# Variants of a minibinder against bacteriohemerythrin

## The starting design

The starting design was a 93-residue minibinder that laid a four-stranded sheet across the helices of its target, a bacteriohemerythrin from Pseudomonadota. All structures and binding outcomes here were computed, and none has experimental support.

Target sequence: MVKFLLTEEFMVDIPEIDRQHQLLVELINSVVEGHRSGLSHQKLSTLIDAMVNHAIFHFGFEERLQELADYPFLKAHQKSHVQFAKRISEFQTRFNDGEDIVKYIDGLLFEWLTDHFKHDDADYVAAVKDFLAKHPNFIAENMGNKKGILGRLFG

Starting sequence: MVEISLYFNEDKKGEEKYLVDIMKIGEKEDTTMFLYFKGPPSAKSFTATFFYAPDVNKPLSEEDKKIIENAAKKVEKVIGKPIKIDYSDLEPD

The predicted pose of the binder on its target:
């Protein structure tokens, strides 16, 4: 019934970041719909695990972009990510332990994501956009989607 | 349309690293098709879970099954390890 939508006011106009934000929203909506429609605990646990792993990947991608662009407040941004990662991991643990906590997902995750988009991401995006305008292929040359993980595992 | 993003993530407990990926492998109107796998990098093979989003109970069609298996083959070529799809997770409880 309730769906989270990534509205234009939350778009940062960095295509890969916007794509990752949209995927996170789609995963949250899948968890909410799975709970509403009575999906089994095991199937819902898999959706939540996918959501958690995408969030952690997304945070690492943002941090890597900030690092490569020499964003001066990277450390503060990383602390925000660590705090949120702890909350979503605790959410996952409580769910796996049998607590009925998915009903709080729109209050917990949406409020945090909205605040994060408005404050934390807006700060780094403004600084990074000037860098990316001067290096229009920077993300493709330095942060390739399918090679990033494989490079860390097999390089 | 298949989008493959391979990423590496630590277990939330910090004890083990995993090869993990969540891939958008198709999109039709208000339904997105995802393929998800997770396992240690030392694994000889991976088992992937498919789901529709947001309607996670949508019945699996034979046409979409072909899309899933083609996506799995593309991932196998990239990671060099077999991907097995467990369709039993798609049945209603």
């Amino acid at each position: 019934m309730v769906k989270f939508l990534l509205t234009e006011e939350f778009m940062v106009d960095i295509p890969e970041i916007d794509r990752q934000h949209q995927l996170l929203v789609e995963l949250i909506n899948s968890v909410v719909e799975g709970h509403r429609s009575g999906l089994s605990h095991q199937k819902l646990s898999t959706l939540i695990d996918a959501m958690v792993n995408h969030a952690i990947f997304h945070f690492g991608f943002e941090e890597r972009l900030q690092e490569l662009a020499d964003y001066p407040f990277l450390k503060a941004h990383q602390k925000s990510h660590v705090q949120f990662a702890k909350r979503i991991s605790e959410f996952q643990t409580r769910f796996n332990d049998g607590e009925d906590i998915v009903k709080y997902i729109d209050g917990l995750l949406f409020e945090w994501l909205t605040d994060h988009f408005k404050h934390d991401d807006a700060d780094y995006v403004a600084a990074v956009k000037d860098f990316l305008a001067k290096h229009p292929n920077f993300i493709a040359e330095n942060m390739g989607n399918k090679k990033g993980i494989l490079g860390r595992l097999f390089g | 349309m298949v989008e493959i993003s391979l990423y590496f993530n630590e277990d939330k407990k910090g004890e083990e690293k995993y090869l993990v990926d969540i891939m958008k492998i198709g999109e039709k109107e208000d339904t997105t098709m995802f393929l998800y796998f997770k396992g240690p990098p030392s694994a000889k093979s991976f088992t992937a879970t498919f789901f529709y989003a947001p309607d996670v109970n949508k019945p699996l069609s034979e046409e979409d099954k072909k899309i899933i298996e083609n996506a799995a083959k593309k991932v196998e070529k990239v990671i060099g390890k077999p991907i097995k799809i467990d369709y039993s997770d798609l049945e209603p409880d």

Binder I22, F34 and F51 covered a largely hydrophobic patch that included target L23, L27, L47 and A50. Beside it, binder N9 and Y36 hydrogen-bonded to target N53, while Y36 and K38 engaged target D49. The binder's first strand also met I149 and L150 in the target's C-terminal tail.

## N9S and V20Q

Binder N9 hydrogen-bonded to target N53, and binder V20 rested against the same residue. Against the target, N9S with V20Q made for a far worse predicted binder. The mutant could not be placed reliably. Serine may have been too short for the hydrogen bond, or glutamine may have crowded the site.

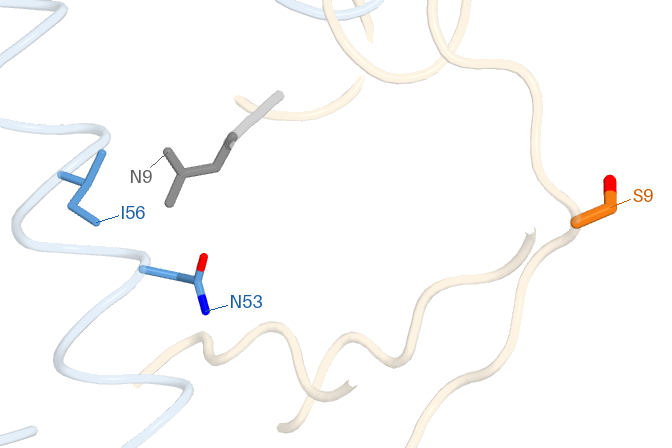
N9S near target N53 and I56, overlaid on the earlier pose, with the old side chain gray, the new one orange and target residues blue. Throughout, dashed lines are the polar contacts of just the one model drawn; some don't hold up in repeat predictions, and the text doesn't count them.

## I22Y and P54L

Binder I22 sat among target L27, A50 and H54, while P54 grazed target S30 and E33. Note on I22Y with P54L: predicted binding went down sharply. No dependable pose emerged. A tyrosine plausibly overfilled the space that isoleucine had occupied, although the loop edit could also have contributed.

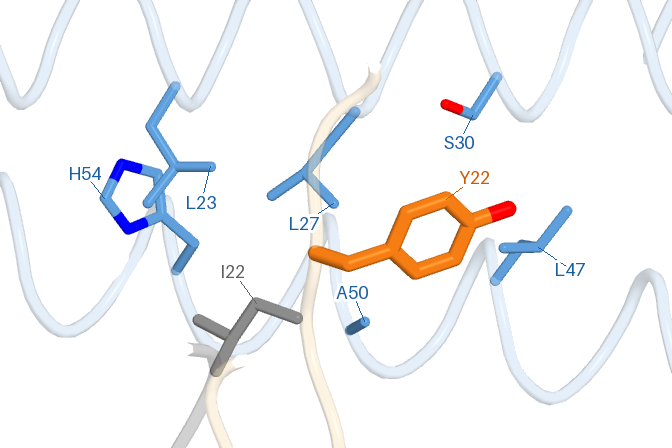
I22Y overlaid on the earlier pose, among target L23, L27, A50 and H54.

## L19V and K38R

Binder L19 lightly touched target I149 and L153, and K38 formed a salt bridge with target D49. When L19V and K38R were examined, modelled binding was greatly diminished. The binder's position became uncertain, leaving no contacts to explain why two conservative edits cost so much.

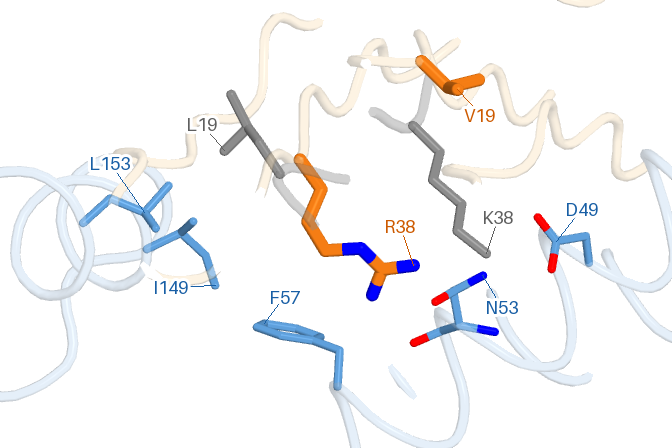
K38R and L19V overlaid on the earlier pose, with target D49, N53, I149 and L153.

## K12N and A53Y

Both binder residues lay in loops, K12 skimming target S89, Q92 and T93, and A53 skimming target E26 and S30. Together, K12N and A53Y made for a worse predicted binder.

N12 held no lasting contact, while Y53 lay against target E26, N29 and S30. The binder shifted, gaining contacts with target R152 and L153 but losing packing on N53 and I149. The bulky ring may have levered the sheet out of place.

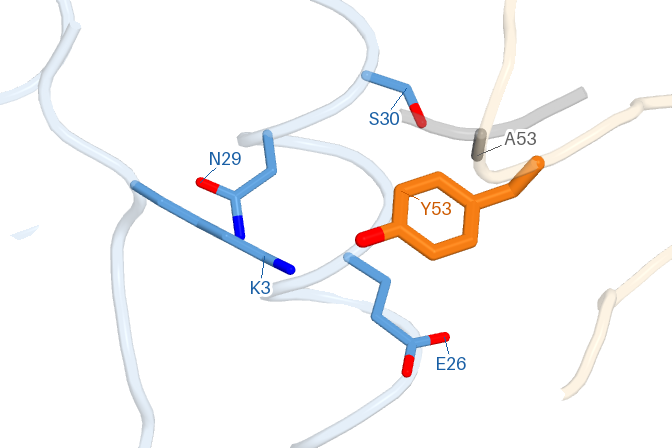
A53Y beside target K3, E26, N29 and S30.

## K38Y and D55N

Binder K38 paired with target D49, whereas D55 had no regular partner. Note on K38Y with D55N: computed binding fell steeply.

In a shifted pose, Y38 leaned on target N53 and N55 brushed target E33. The salt bridge was gone, as were the hydrogen bonds from binder N9 to target N53 and from binder Y36 to target D49. Lysine may have kept this polar cluster aligned, which would also fit the earlier arginine mutant if shape mattered alongside charge.

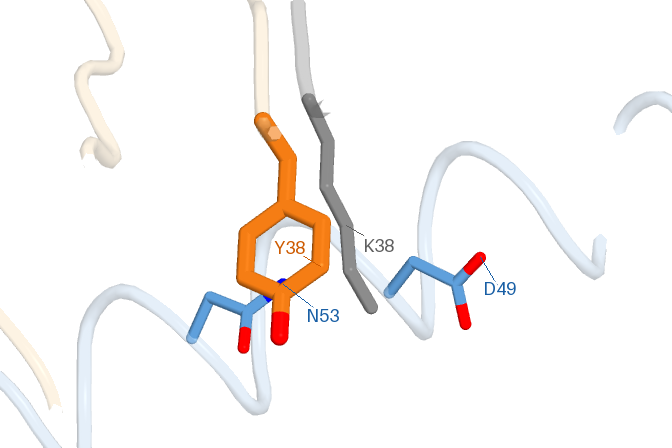
K38Y beside target D49 and N53.

## Y7L and F51I

Binder Y7 lay against target N53 and F57, and F51 against target L27 and L47. With Y7L and F51I in place, predicted binding was essentially unaffected.

L7 kept target F57, and I51 met target T46 and L47. The pose moved, bringing binder A53 onto target S30 and taking F8 off target I149. The smaller hydrophobic side chains apparently sufficed in this arrangement.

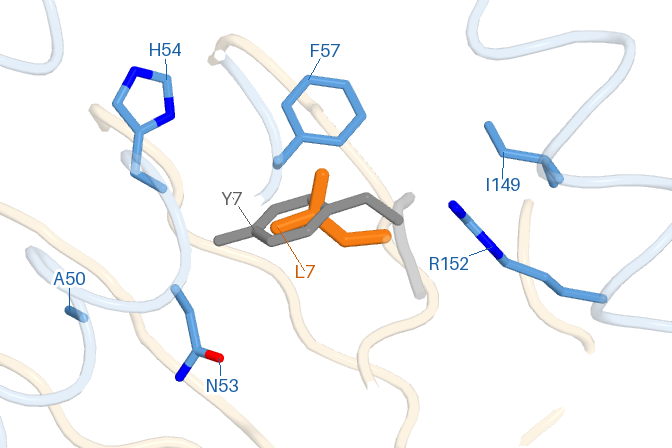
Y7L with target N53, H54 and F57.

## P54V and D55K

Binder P54 made only glancing contact with target S30 and E33, and D55 made none that persisted. Against the target, P54V with D55K made for a much worse binder in the prediction. The complex had no well-defined arrangement. A branched valine or the reversed charge might have disturbed the loop, but the cause remained open.

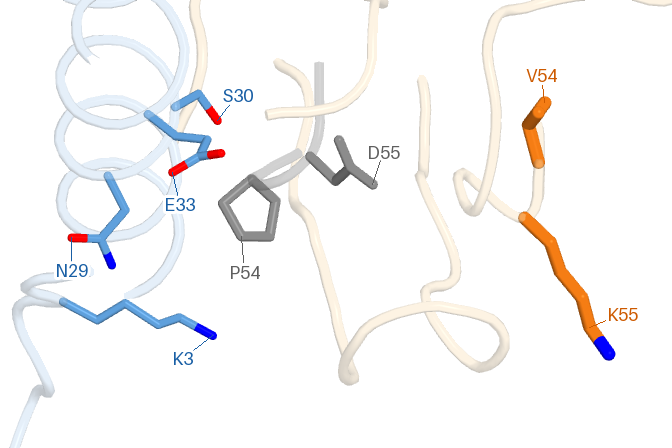
P54V and D55K overlaid on the earlier pose, near target K3, N29, S30 and E33.

## S5V and P54N

The running best was still the start, where binder S5 had no stable contact and P54 just reached target S30 and E33. Note on S5V with P54N: predicted binding went up greatly, and this mutant became the running best.

N54 hydrogen-bonded to target N29, made a backbone hydrogen bond with S30 and touched K3, while V5 only grazed target R152. As the pose shifted, binder Y7 left target N53 and gained Q20, L23 and H54. Asparagine offered this polar surface side-chain hydrogen bonds that leucine and valine could not, a likely explanation, though its effect was not separated from that of S5V.

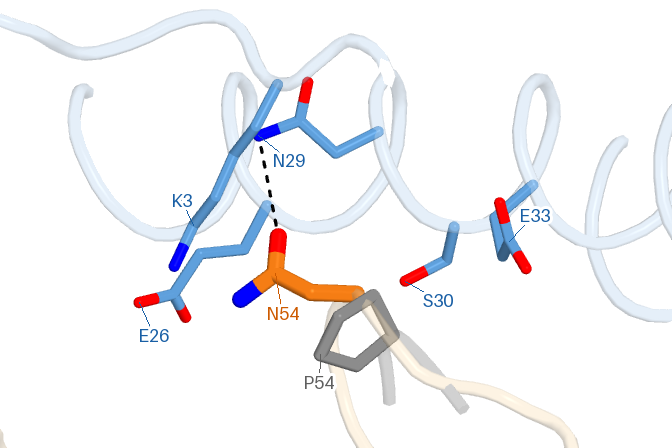
P54N among target K3, E26, N29, S30 and E33.

## D21E and M23R

In the new running best, binder D21 formed a salt bridge with target R19 and touched L23, while binder M23 rested on R19. On examination, D21E and M23R left modelled binding about the same.

E21 kept those contacts but approached the like-charged target E26. Binder R23 paired with E26 but sat near target R19. Each attraction thus came with a repulsion, and they may have cancelled.

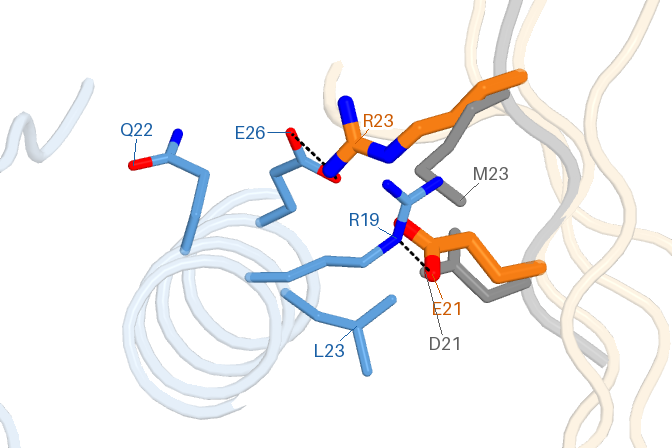
D21E and M23R facing target R19, Q22, L23 and E26.

## F8L and F34W

Binder F8 lay along target K146 and K147, and F34 covered target L23 and L27. F8L with F34W made for a virtually unchanged predicted binder.

L8 made a backbone hydrogen bond with target G148, and W34 extended its reach to target E26, S30 and L47. However, binder D21 lost its salt bridge to target R19, and N54 its hydrogen bond to target N29, perhaps offsetting the wider coverage.

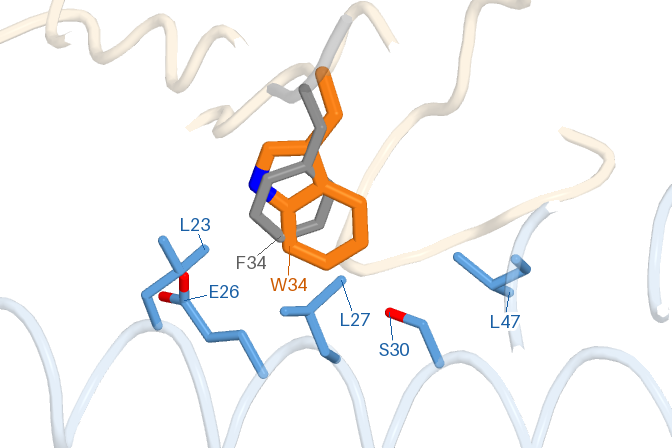
F34W over target L23, E26, L27, S30 and L47.

## M23R and D89M

Binder M23 contacted target R19, and D89 contacted target K43. Note on M23R with D89M: computed binding went up, and both edits joined S5V and P54N in the running best.

R23 stayed against target R19 despite their like charges, while M89 reached target L47 as well as K43. Binder F51 gained target L27, S30 and A50, although V56 left target L39. Methionine probably extended the hydrophobic patch, but a share for arginine could not be excluded.

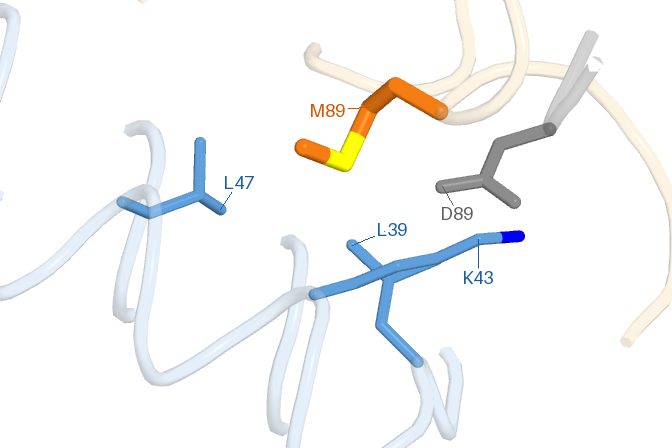
D89M near target L39, K43 and L47.

## E3I and K38Q

Binder E3 formed a salt bridge with target R152 and touched F154, while K38 paired with target D49. When E3I and K38Q were examined, expected binding was largely unaffected.

Both salt bridges disappeared, with I3 barely reaching target L153 and Q38 barely reaching target D49. A charge at binder position 38 therefore seemed dispensable in this background. Slim, polar glutamine may have fitted where arginine and tyrosine had not, though those mutants carried other edits and came from the start.

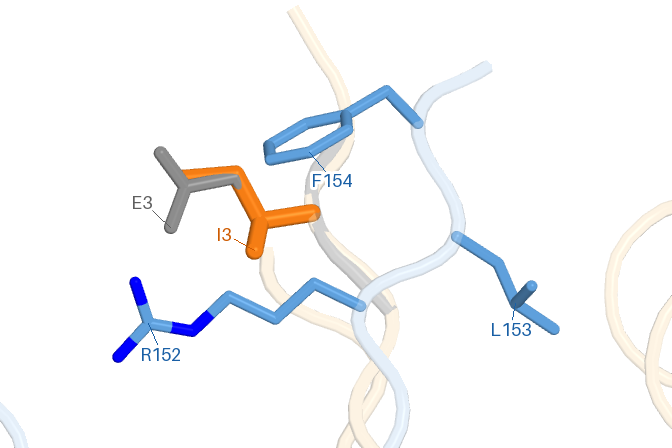
E3I beside target R152, L153 and F154.

## D21E and K74E

Binder D21 engaged target R19 and L23. K74, on the binder's helix, lay across target L153, F154 and G155 and hydrogen-bonded to the F154 backbone. D21E with K74E made for a binder of similar predicted strength.

E21 still touched target R19 and L23 without the salt bridge, E74 kept only target F154, and binder E3 lost its pairing with target R152. These peripheral interactions apparently contributed little.

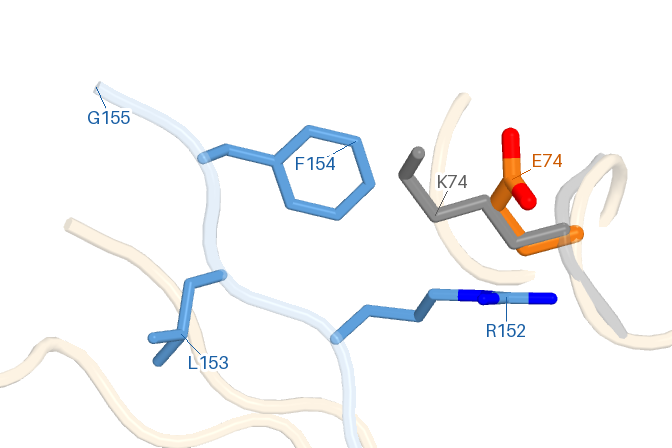
K74E with target R152, L153, F154 and G155.

## Y7R and P92A

Binder Y7 nestled among target Q20, L23, H54 and F57, and P92 brushed target K43. Note on Y7R with P92A: modelled binding stayed roughly put.

R7 retained target F57 and formed a salt bridge with E16 of the target, but also came near target R152. A92 still brushed K43. Tyrosine, leucine and arginine all reached F57, suggesting that this position needed some nonpolar length more than a ring.

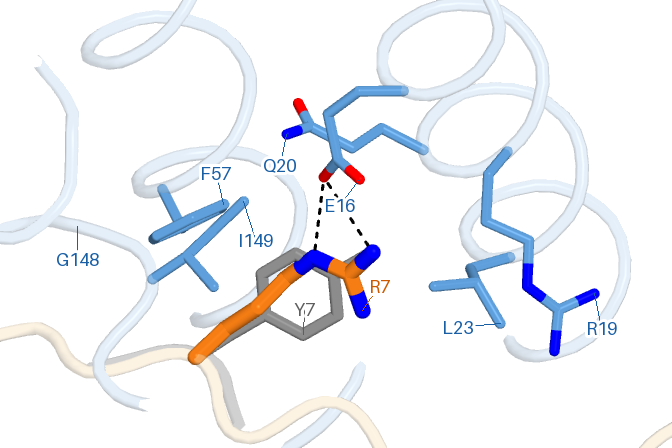
Y7R among target E16, Q20, L23 and F57.

## F8L and M89D

Binder F8 rested on target K147, and M89 on target K43 and L47. Here predicted binding was diminished by F8L with M89D.

L8 only skimmed target F57, and D89 kept target K43 but lost L47. Elsewhere, binder F34 traded target L23 for L47. Since F8L had been tolerated alongside F34W, losing methionine was the likelier cause, consistent with the earlier gain when it was introduced.

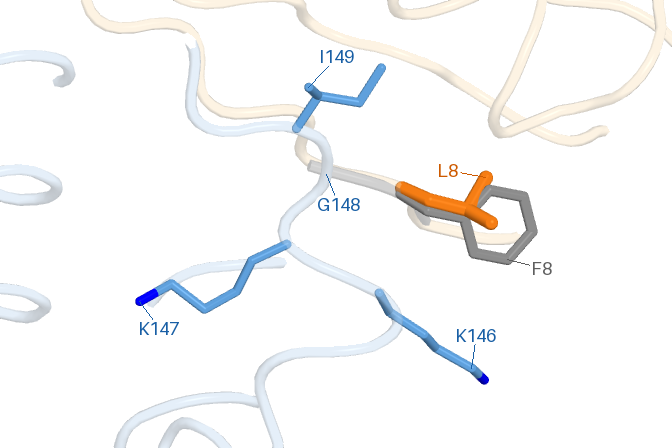
F8L near target K146, K147, G148 and I149.

## I4Q and F51L

Binder I4 held target L153 through packing and a backbone hydrogen bond, while F51 spanned target L27, S30, L47 and A50. Against the target, I4Q with F51L made for a worse predicted binder.

Q4 had no persistent contact, L51 reached only target L47, and binder Y52 lost its backbone hydrogen bond to target S30. Reduced hydrophobic coverage may have mattered, but isoleucine had been tolerated at position 51 in the starting background, so the loosened first strand was also a plausible cause.

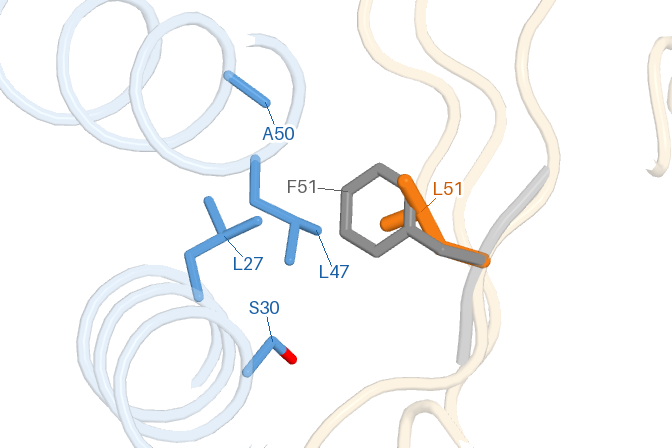
F51L facing target L27, S30, L47 and A50.

## The overall best design

The best design carried S5V, M23R, P54N and D89M. It ranked far above the start in predicted binding, and its interface was modelled with confidence.

Final sequence: MVEIVLYFNEDKKGEEKYLVDIRKIGEKEDTTMFLYFKGPPSAKSFTATFFYANDVNKPLSEEDKKIIENAAKKVEKVIGKPIKIDYSMLEPD

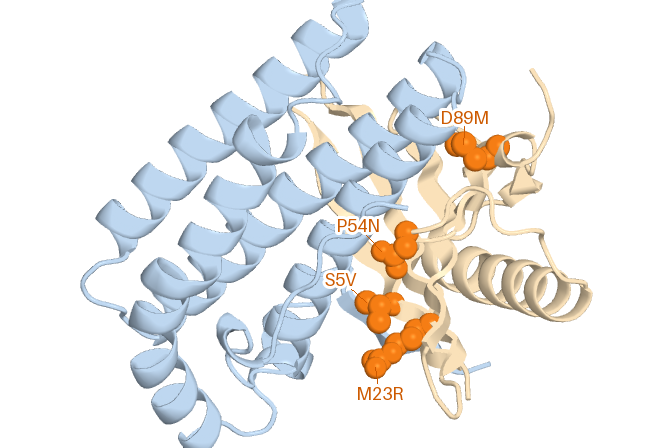
The final complex, with the target pale blue, the binder pale orange and the side chains changed by S5V, M23R, P54N and D89M as orange spheres.

## What this target wants from a binder

The predictions favored a hydrophobic center over target L23, L27, L47 and A50, supplied by an aromatic residue at binder position 34, a large nonpolar one at 51 and methionine rather than aspartate at 89. Around it they favored hydrogen bonds, from binder N54 to target N29 and S30, and from binder N9 and Y36 to target N53 and D49. Binder I4 and L6 paired backbone to backbone with the target's tail. Position 7 accepted varied side chains that reached target F57, and the salt bridges from positions 3, 21 and 38 appeared expendable in the best design.

The predictions disfavored mutants with tyrosine at binder position 22, 38 or 53, leucine or valine at 54, or the pairs N9S with V20Q, L19V with K38R and I4Q with F51L. Because every mutant carried two edits, each preference at a single position remained an inference.